# Mutating a minibinder against an anti-sigma factor antagonist

The surface this binder covers, on an anti-sigma factor antagonist from Pseudonocardiaceae, is made of helical stretches and adjoining loops. It offers aliphatic side chains, serines, charged groups and exposed backbone. All structures and effects described here come from a structure prediction model, and real binding may differ.

Target sequence: MRPGRVGTRGGVKPVEVVWADGYTVHVAVAGELNLATGDVVLRKLSSLVDRGYVHLVIDASKVSFCDSSGLGALLRARARASAVAGDLTIRSASPQLRRVLEIAGIQKLLLS

Starting minibinder, 73 residues: SREEALRLKREAQRLLREIGEDPDEAERRMEEVVRRIEEIVAEDPGDEELREIRAQIRFRRNIFFHILEDLRQ

Predicted complex (target, then binder):
Amino acid sequence: MRPGRVGTRGGVKPVEVVWADGYTVHVAVAGELNLATGDVVLRKLSSLVDRGYVHLVIDASKVSFCDSSGLGALLRARARASAVAGDLTIRSASPQLRRVLEIAGIQKLLLS
Amino acid sequence: SREEALRLKREAQRLLREIGEDPDEAERRMEEVVRRIEEIVAEDPGDEELREIRAQIRFRRNIFFHILEDLRQ
Repeated sequence: MRPGRVGTRGGVKPVEVVWADGYTVHVAVAGELNLATGDVVLRKLSSLVDRGYVHLVIDASKVSFCDSSGLGALLRARARASAVAGDLTIRSASPQLRRVLEIAGIQKLLLS
Repeated sequence: SREEALRLKREAQRLLREIGEDPDEAERRMEEVVRRIEEIVAEDPGDEELREIRAQIRFRRNIFFHILEDLRQ
């Protein structure tokens, strides 16, 4: 077997930049949002904030699973954007993610 | 009581929103919230609604803890 290029075994990249304009970046997040993938998402979003994109707009319509670690990663990314007078909003949330946001009581904090 | 449990759930939500203002005080208050919900459930361990409220408080505390770790680095 020839192992070419792979991020995680059996996994997919959980975050992708869709487009950017000015200080705003639109990012798609897909798949499971848990401890491991949440860390990846947080690092990517943090790097975008470091590059000057202070308004993070998340398309999370394809998030299939989210636990407290995954949601924590999104909130930590939001905190980093807020520290530079920006924000993080979720433009679209899968039913699974929406339920998790409601259980946590923070849907109004994140959903636009 | 259920009313107290619901107030604790709302407090946990408030602490998530306000963690950045005074993280050490927010942590102290969150620990108190968790301590009190555990006491409430222990007094009526068969009450499924109380256990569900505790689960929601624990979920919020887990999120809070992840944020707190980042704030302290």

At the start, the binder's helix 3 lies along the target from D67 to R80 and also meets target V100, I103 and A104, while helix 1 reaches target G105. Every mutation is in the binder, and each round is compared with the reference, the best design so far.

## Round 1: A12L

A12, in helix 1, has no steady contact with the target. What happens when it becomes leucine?

The mutation is disfavored by the calculation, and the model cannot place the variant with confidence. Interface contacts offer no explanation, though the larger side chain might disturb the binder's own packing.

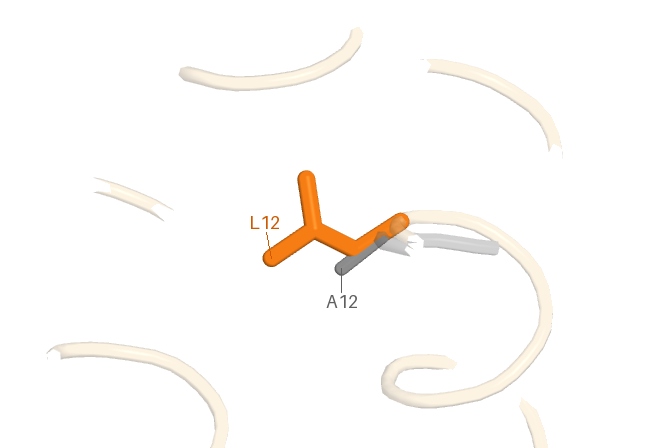
A12L laid onto the earlier design's pose, with no target residue near enough to draw; close-ups show old side chains in gray, new ones in orange and target residues in blue. Each close-up shows one of several predicted models, with close polar atoms joined by dashes; a bond that most other predictions lack is treated as absent in the text.

## Round 2: F59N

F59, in helix 3, rests against target D67, S68, V100 and A104. How does asparagine fare there?

F59N is predicted to diminish binding, and no reliable pose emerges. A small polar amide probably cannot replace the broad nonpolar surface of the ring.

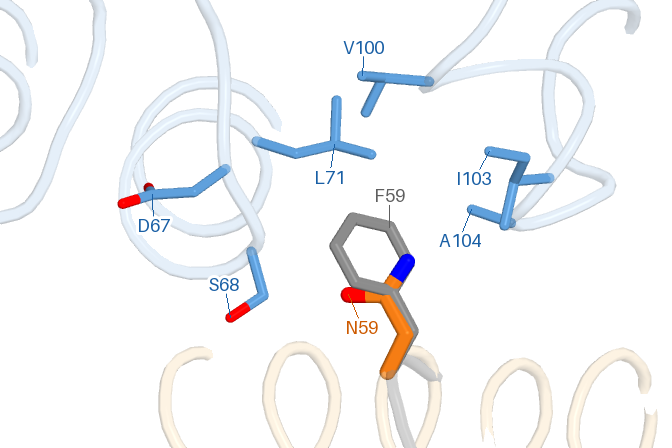
F59N laid onto the earlier design's pose, near target D67, S68, L71, V100, I103 and A104.

## Round 3: D70S

D70, in helix 3, lies against target R76 and forms salt bridges with R76 and R80. What does a serine do?

The calculation disfavors it, leaving the binder's placement uncertain. Serine is short and neutral, so the likely cost is the lost charge pairing with the arginines.

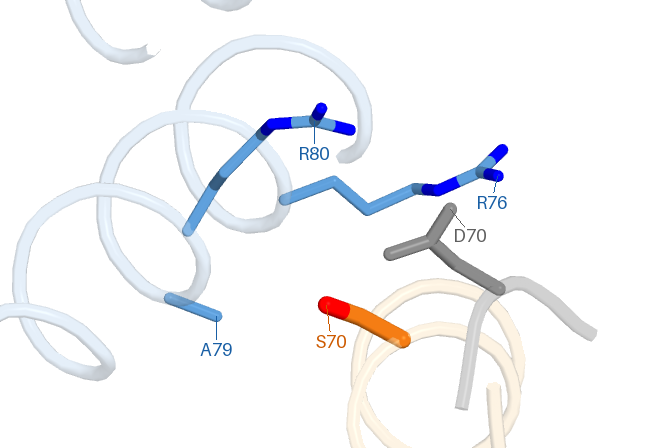
D70S beside target R76, A79 and R80.

## Round 4: R60M

R60, in helix 3, hydrogen-bonds to the backbone of target I103 and A104 and packs against A104. What follows from a change to methionine?

R60M is predicted to boost binding greatly and becomes the reference. M60 keeps the A104 packing without the hydrogen bonds. Binder Q13 shifts its hydrogen bond from the backbone of target G105 to that of I103 and packs against A104, while binder R17 takes up the G105 backbone. Binder F59 loses its A104 contact. A nonpolar side chain may suit this spot better than a partly buried charge, leaving helix 1 to satisfy the backbone.

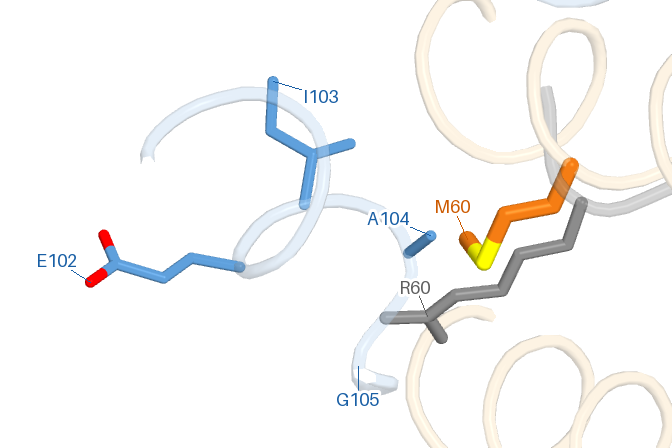
R60M beside target E102, I103, A104 and G105.

## Round 5: R17Q

R17, in helix 1, now hydrogen-bonds to the backbone of target G105. How does glutamine compare?

Binding is predicted to diminish. Q17 makes a hydrogen bond to the same backbone, so the contacts do not explain the result. Arginine's reach or charge may matter.

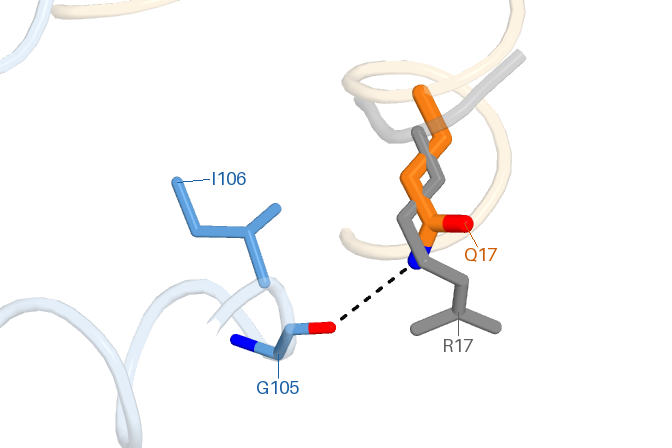
R17Q beside target G105 and I106.

## Round 6: H66D+I67T

In helix 3, H66 packs against target S69 and hydrogen-bonds to it, while I67 meets target L75 and R76. What do aspartate and threonine bring?

The pair is strongly disfavored by the calculation. D66 only grazes target S68, S69 and R76, and T67 only grazes L75 and R76. Both smaller, more polar side chains seem to give up close packing, though their shares of the loss cannot be separated.

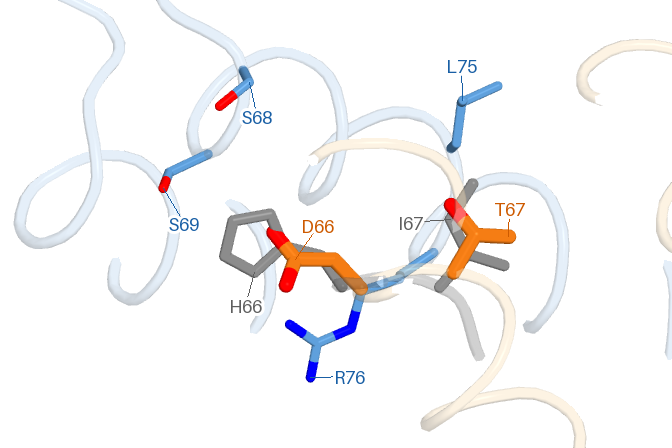
H66D+I67T beside target S68, S69, L75 and R76.

## Round 7: N62D+I63V

In helix 3, N62 brushes target S68, and I63 sits against target S68 and L71. What is the effect of aspartate at 62 with valine at 63?

Together they are predicted to boost binding, and both enter the reference. D62 and V63 keep their predecessors' contacts, and binder F59 gains packing against target L71. The smaller valine may let the helix settle closer, but the added charge could also be responsible.

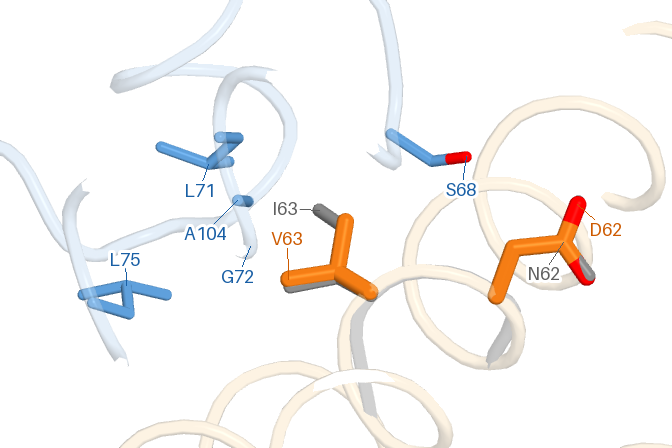
N62D+I63V beside target S68, L71, G72, L75 and A104.

## Round 8: Q13N+R17M

In helix 1, Q13 hydrogen-bonds to the backbone of target I103 and packs against A104 and G105, while R17 bonds to the G105 backbone. How do asparagine and methionine fare?

A large drop in binding is predicted. N13 bonds to the backbone of target A104 and G105 instead, and M17 packs against target R78 and I106. Binder L16 gains target L75, and binder F59 gains I103 and A104. The new packing apparently does not make up for disturbing the earlier hydrogen bonds, although either mutation could be the cause.

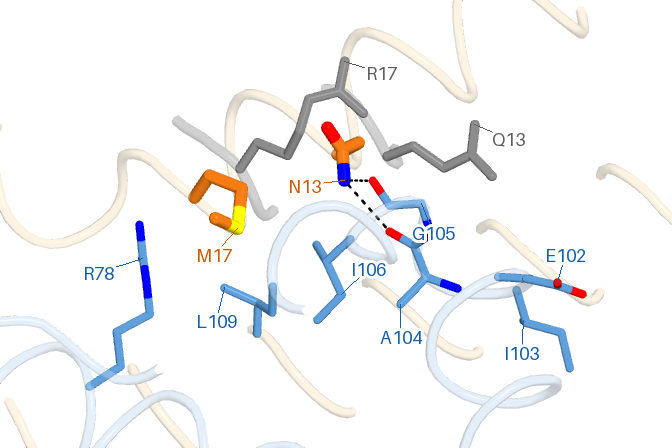
Q13N+R17M beside target R78, I103, A104, G105 and I106.

## Round 9: K9Y+D70V

K9, in helix 1, just reaches target I103, and D70 pairs with target R76 and R80. What happens with tyrosine at 9 and valine at 70?

The calculation heavily disfavors the combination. Y9 hydrogen-bonds to the target's I103 backbone, and V70 still lies against R76, but the salt bridges are gone. Their loss fits the D70S result, though K9Y may contribute too.

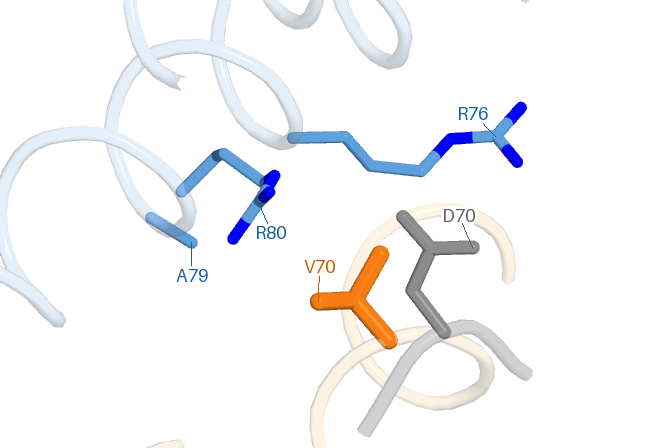
D70V beside target R76, A79 and R80.

## Round 10: V63M

V63 packs against target S68 and L71. What does the longer methionine do?

It is predicted to diminish binding sharply. M63 keeps those contacts and extends to target G72 and L75, but binder F59 loses its packing on target L71, as does binder H66 on target S68. The extra length probably props the helix away from the surface, so one residue's gain costs its neighbors.

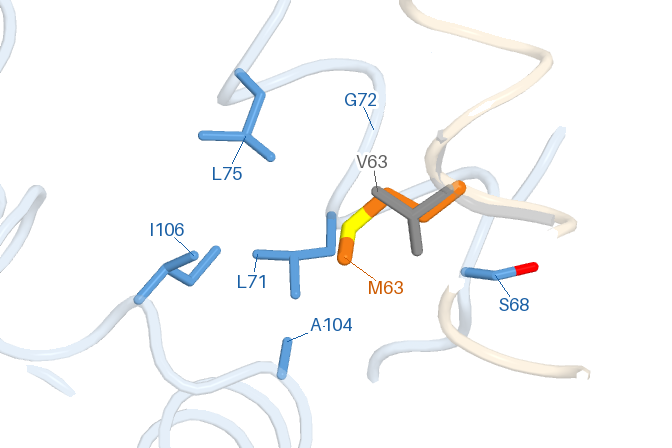
V63M beside target S68, L71, G72 and L75.

## Round 11: Q13T+F59M

Q13 engages the target from I103 to G105, and F59 covers target D67, S68, L71 and V100. How do threonine at 13 and methionine at 59 compare?

This variant is strongly disfavored by the calculation and has no dependable pose. Threonine may fall short of the target backbone, and flexible methionine may not substitute for a flat ring. Neither effect is isolated.

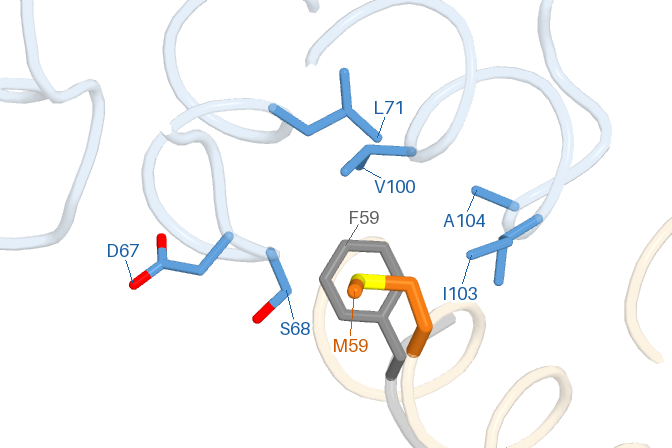
F59M beside target D67, S68, L71, V100, I103 and A104.

## Round 12: F59S+V63I

F59 and V63 both rest on target S68 and L71, with F59 also reaching D67 and V100. What comes of serine at 59 and a return to isoleucine at 63?

Predicted binding is greatly diminished, and the model settles on no trustworthy arrangement. Isoleucine was compatible with a defined interface in earlier designs, so losing the ring is the likelier cause, in line with F59N.

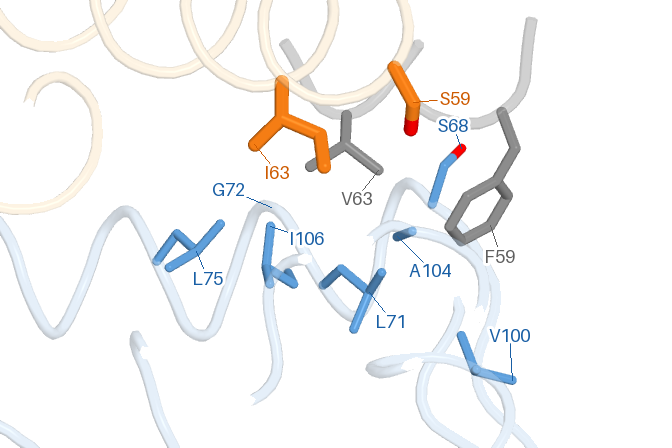
F59S+V63I beside target S68, L71, V100 and A104.

## Round 13: K9L

K9 makes only a glancing contact with target I103. What does leucine do in its place?

K9L is predicted to diminish binding substantially. L9 has no steady target contact, while binder L16 gains packing on target L75. These small shifts do not account for the loss, which may involve the lysine's charge or its role within the binder.

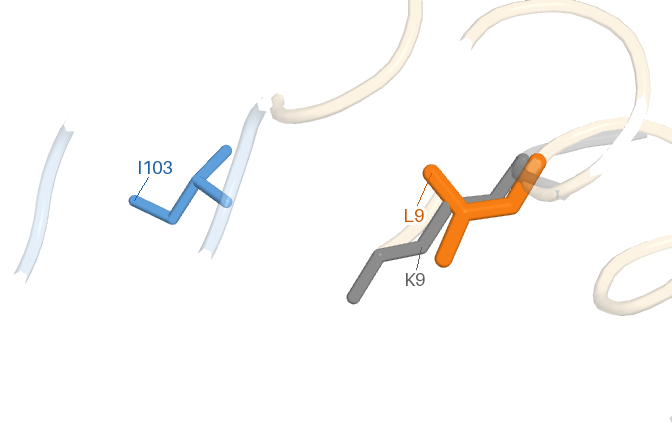
K9L beside target I103.

## Round 14: K9F+L16H

In helix 1, K9 skims target I103, and L16 skims target A104 and I106. How do phenylalanine at 9 and histidine at 16 fare?

The calculation disfavors them by a wide margin. Both keep the same faint contacts, so the interface gives no clear reason. As with K9L, removing the lysine may be costly, but L16H is not tested alone.

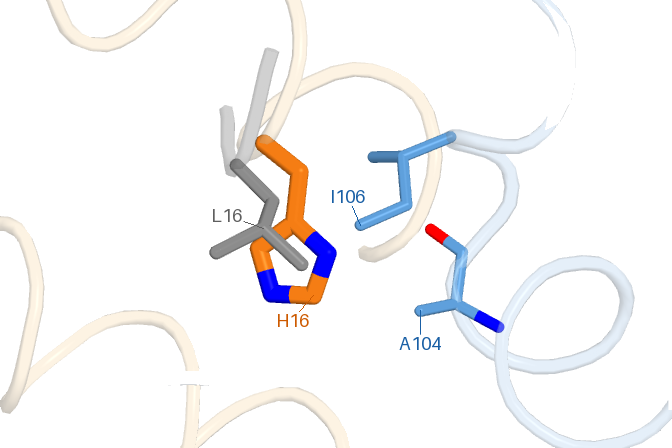
L16H beside target A104 and I106.

## Round 15: G20E

G20, in helix 1, makes no lasting contact with the target. What does glutamate change?

Predicted binding is essentially unchanged, and the reference keeps its glycine. E20 only brushes target A79, so it is probably too peripheral to matter much.

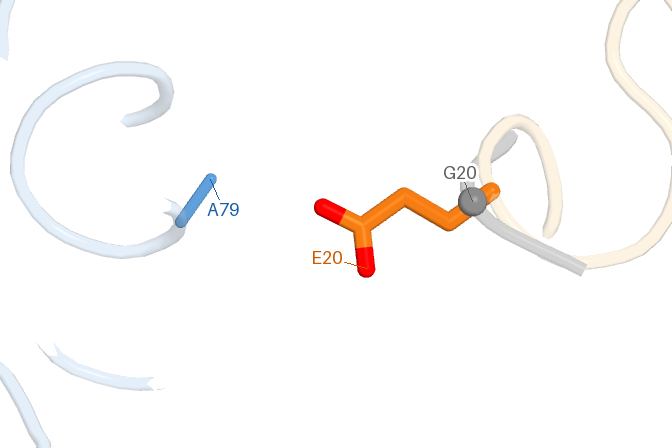
G20E beside target A79.

## Round 16: Q13I+I67V

Q13 bonds to the target's I103 backbone and lies against A104 and G105, while I67 packs on target L75. What is the effect of isoleucine at 13 with valine at 67?

The pair is predicted to diminish binding markedly. I13 retains only the G105 packing, and V67 still meets L75. Isoleucine's side chain cannot hydrogen-bond, which is a plausible cause, though the smaller valine may also cost something.

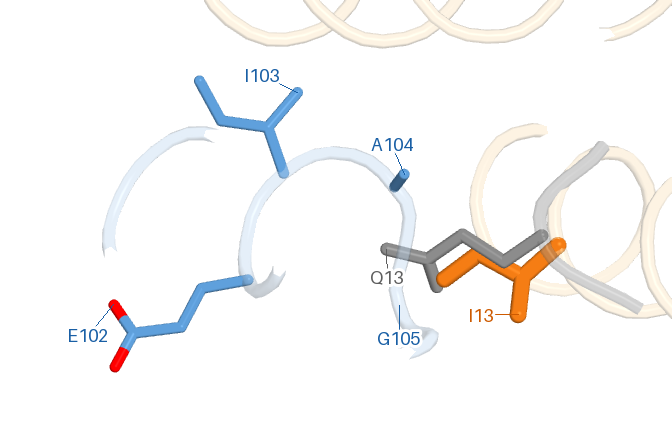
Q13I beside target E102, I103, A104 and G105.

## Round 17: M60I+F64L

In helix 3, M60 packs against target A104, and F64 has no steady target contact. What happens with isoleucine at 60 and leucine at 64?

The calculation favors the pair, which becomes the reference. I60 keeps the A104 contact, and L64 stays off the target. Binder L16 gains packing on target L75, and binder H66 adds a hydrogen bond to target S68. The helices may seat a little differently, but neither mutation can be credited alone.

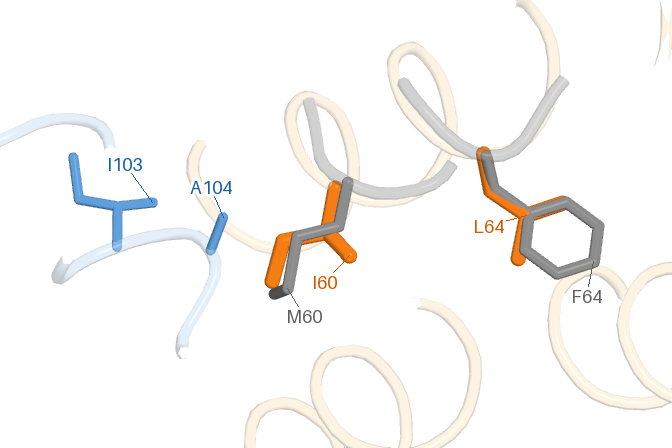
M60I+F64L beside target I103 and A104.

## The resulting design

The best design is that of round 17, which differs from the start by R60I+N62D+I63V+F64L. It has a confidently modelled interface and is predicted to bind far better than the starting design.

Final sequence: SREEALRLKREAQRLLREIGEDPDEAERRMEEVVRRIEEIVAEDPGDEELREIRAQIRFIRDVLFHILEDLRQ

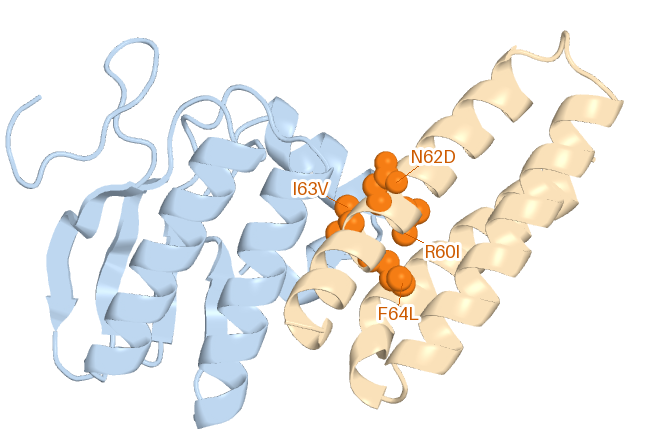
The final complex, with the target in pale blue, the binder in pale orange and the side chains that differ from the start as orange spheres.

## What this target wants from a binder

The predictions favor a nonpolar center on helix 3. Phenylalanine at 59 covers target D67, S68, L71 and V100, and methionine or isoleucine at 60 meets target A104. A compact branched residue at 63 fits against target S68 and L71, and isoleucine at 67 rests on target L75. Binder L16 and Q56 add packing on target L75 and I103, respectively.

Around this center they favor matched polar groups: histidine at 66 for target S68 and S69, aspartate at 70 for target R76 and R80, and glutamine at 13 and arginine at 17 for the target backbone at I103 and G105. The evidence for 13, 66 and 67 comes only from paired mutations.

The calculations argue against removing the ring at 59 or the charge at 70, placing arginine at 60 or methionine at 63, and shortening R17 to glutamine. They also disfavor leucine in place of K9 or A12, even though those positions have little or no contact with the target.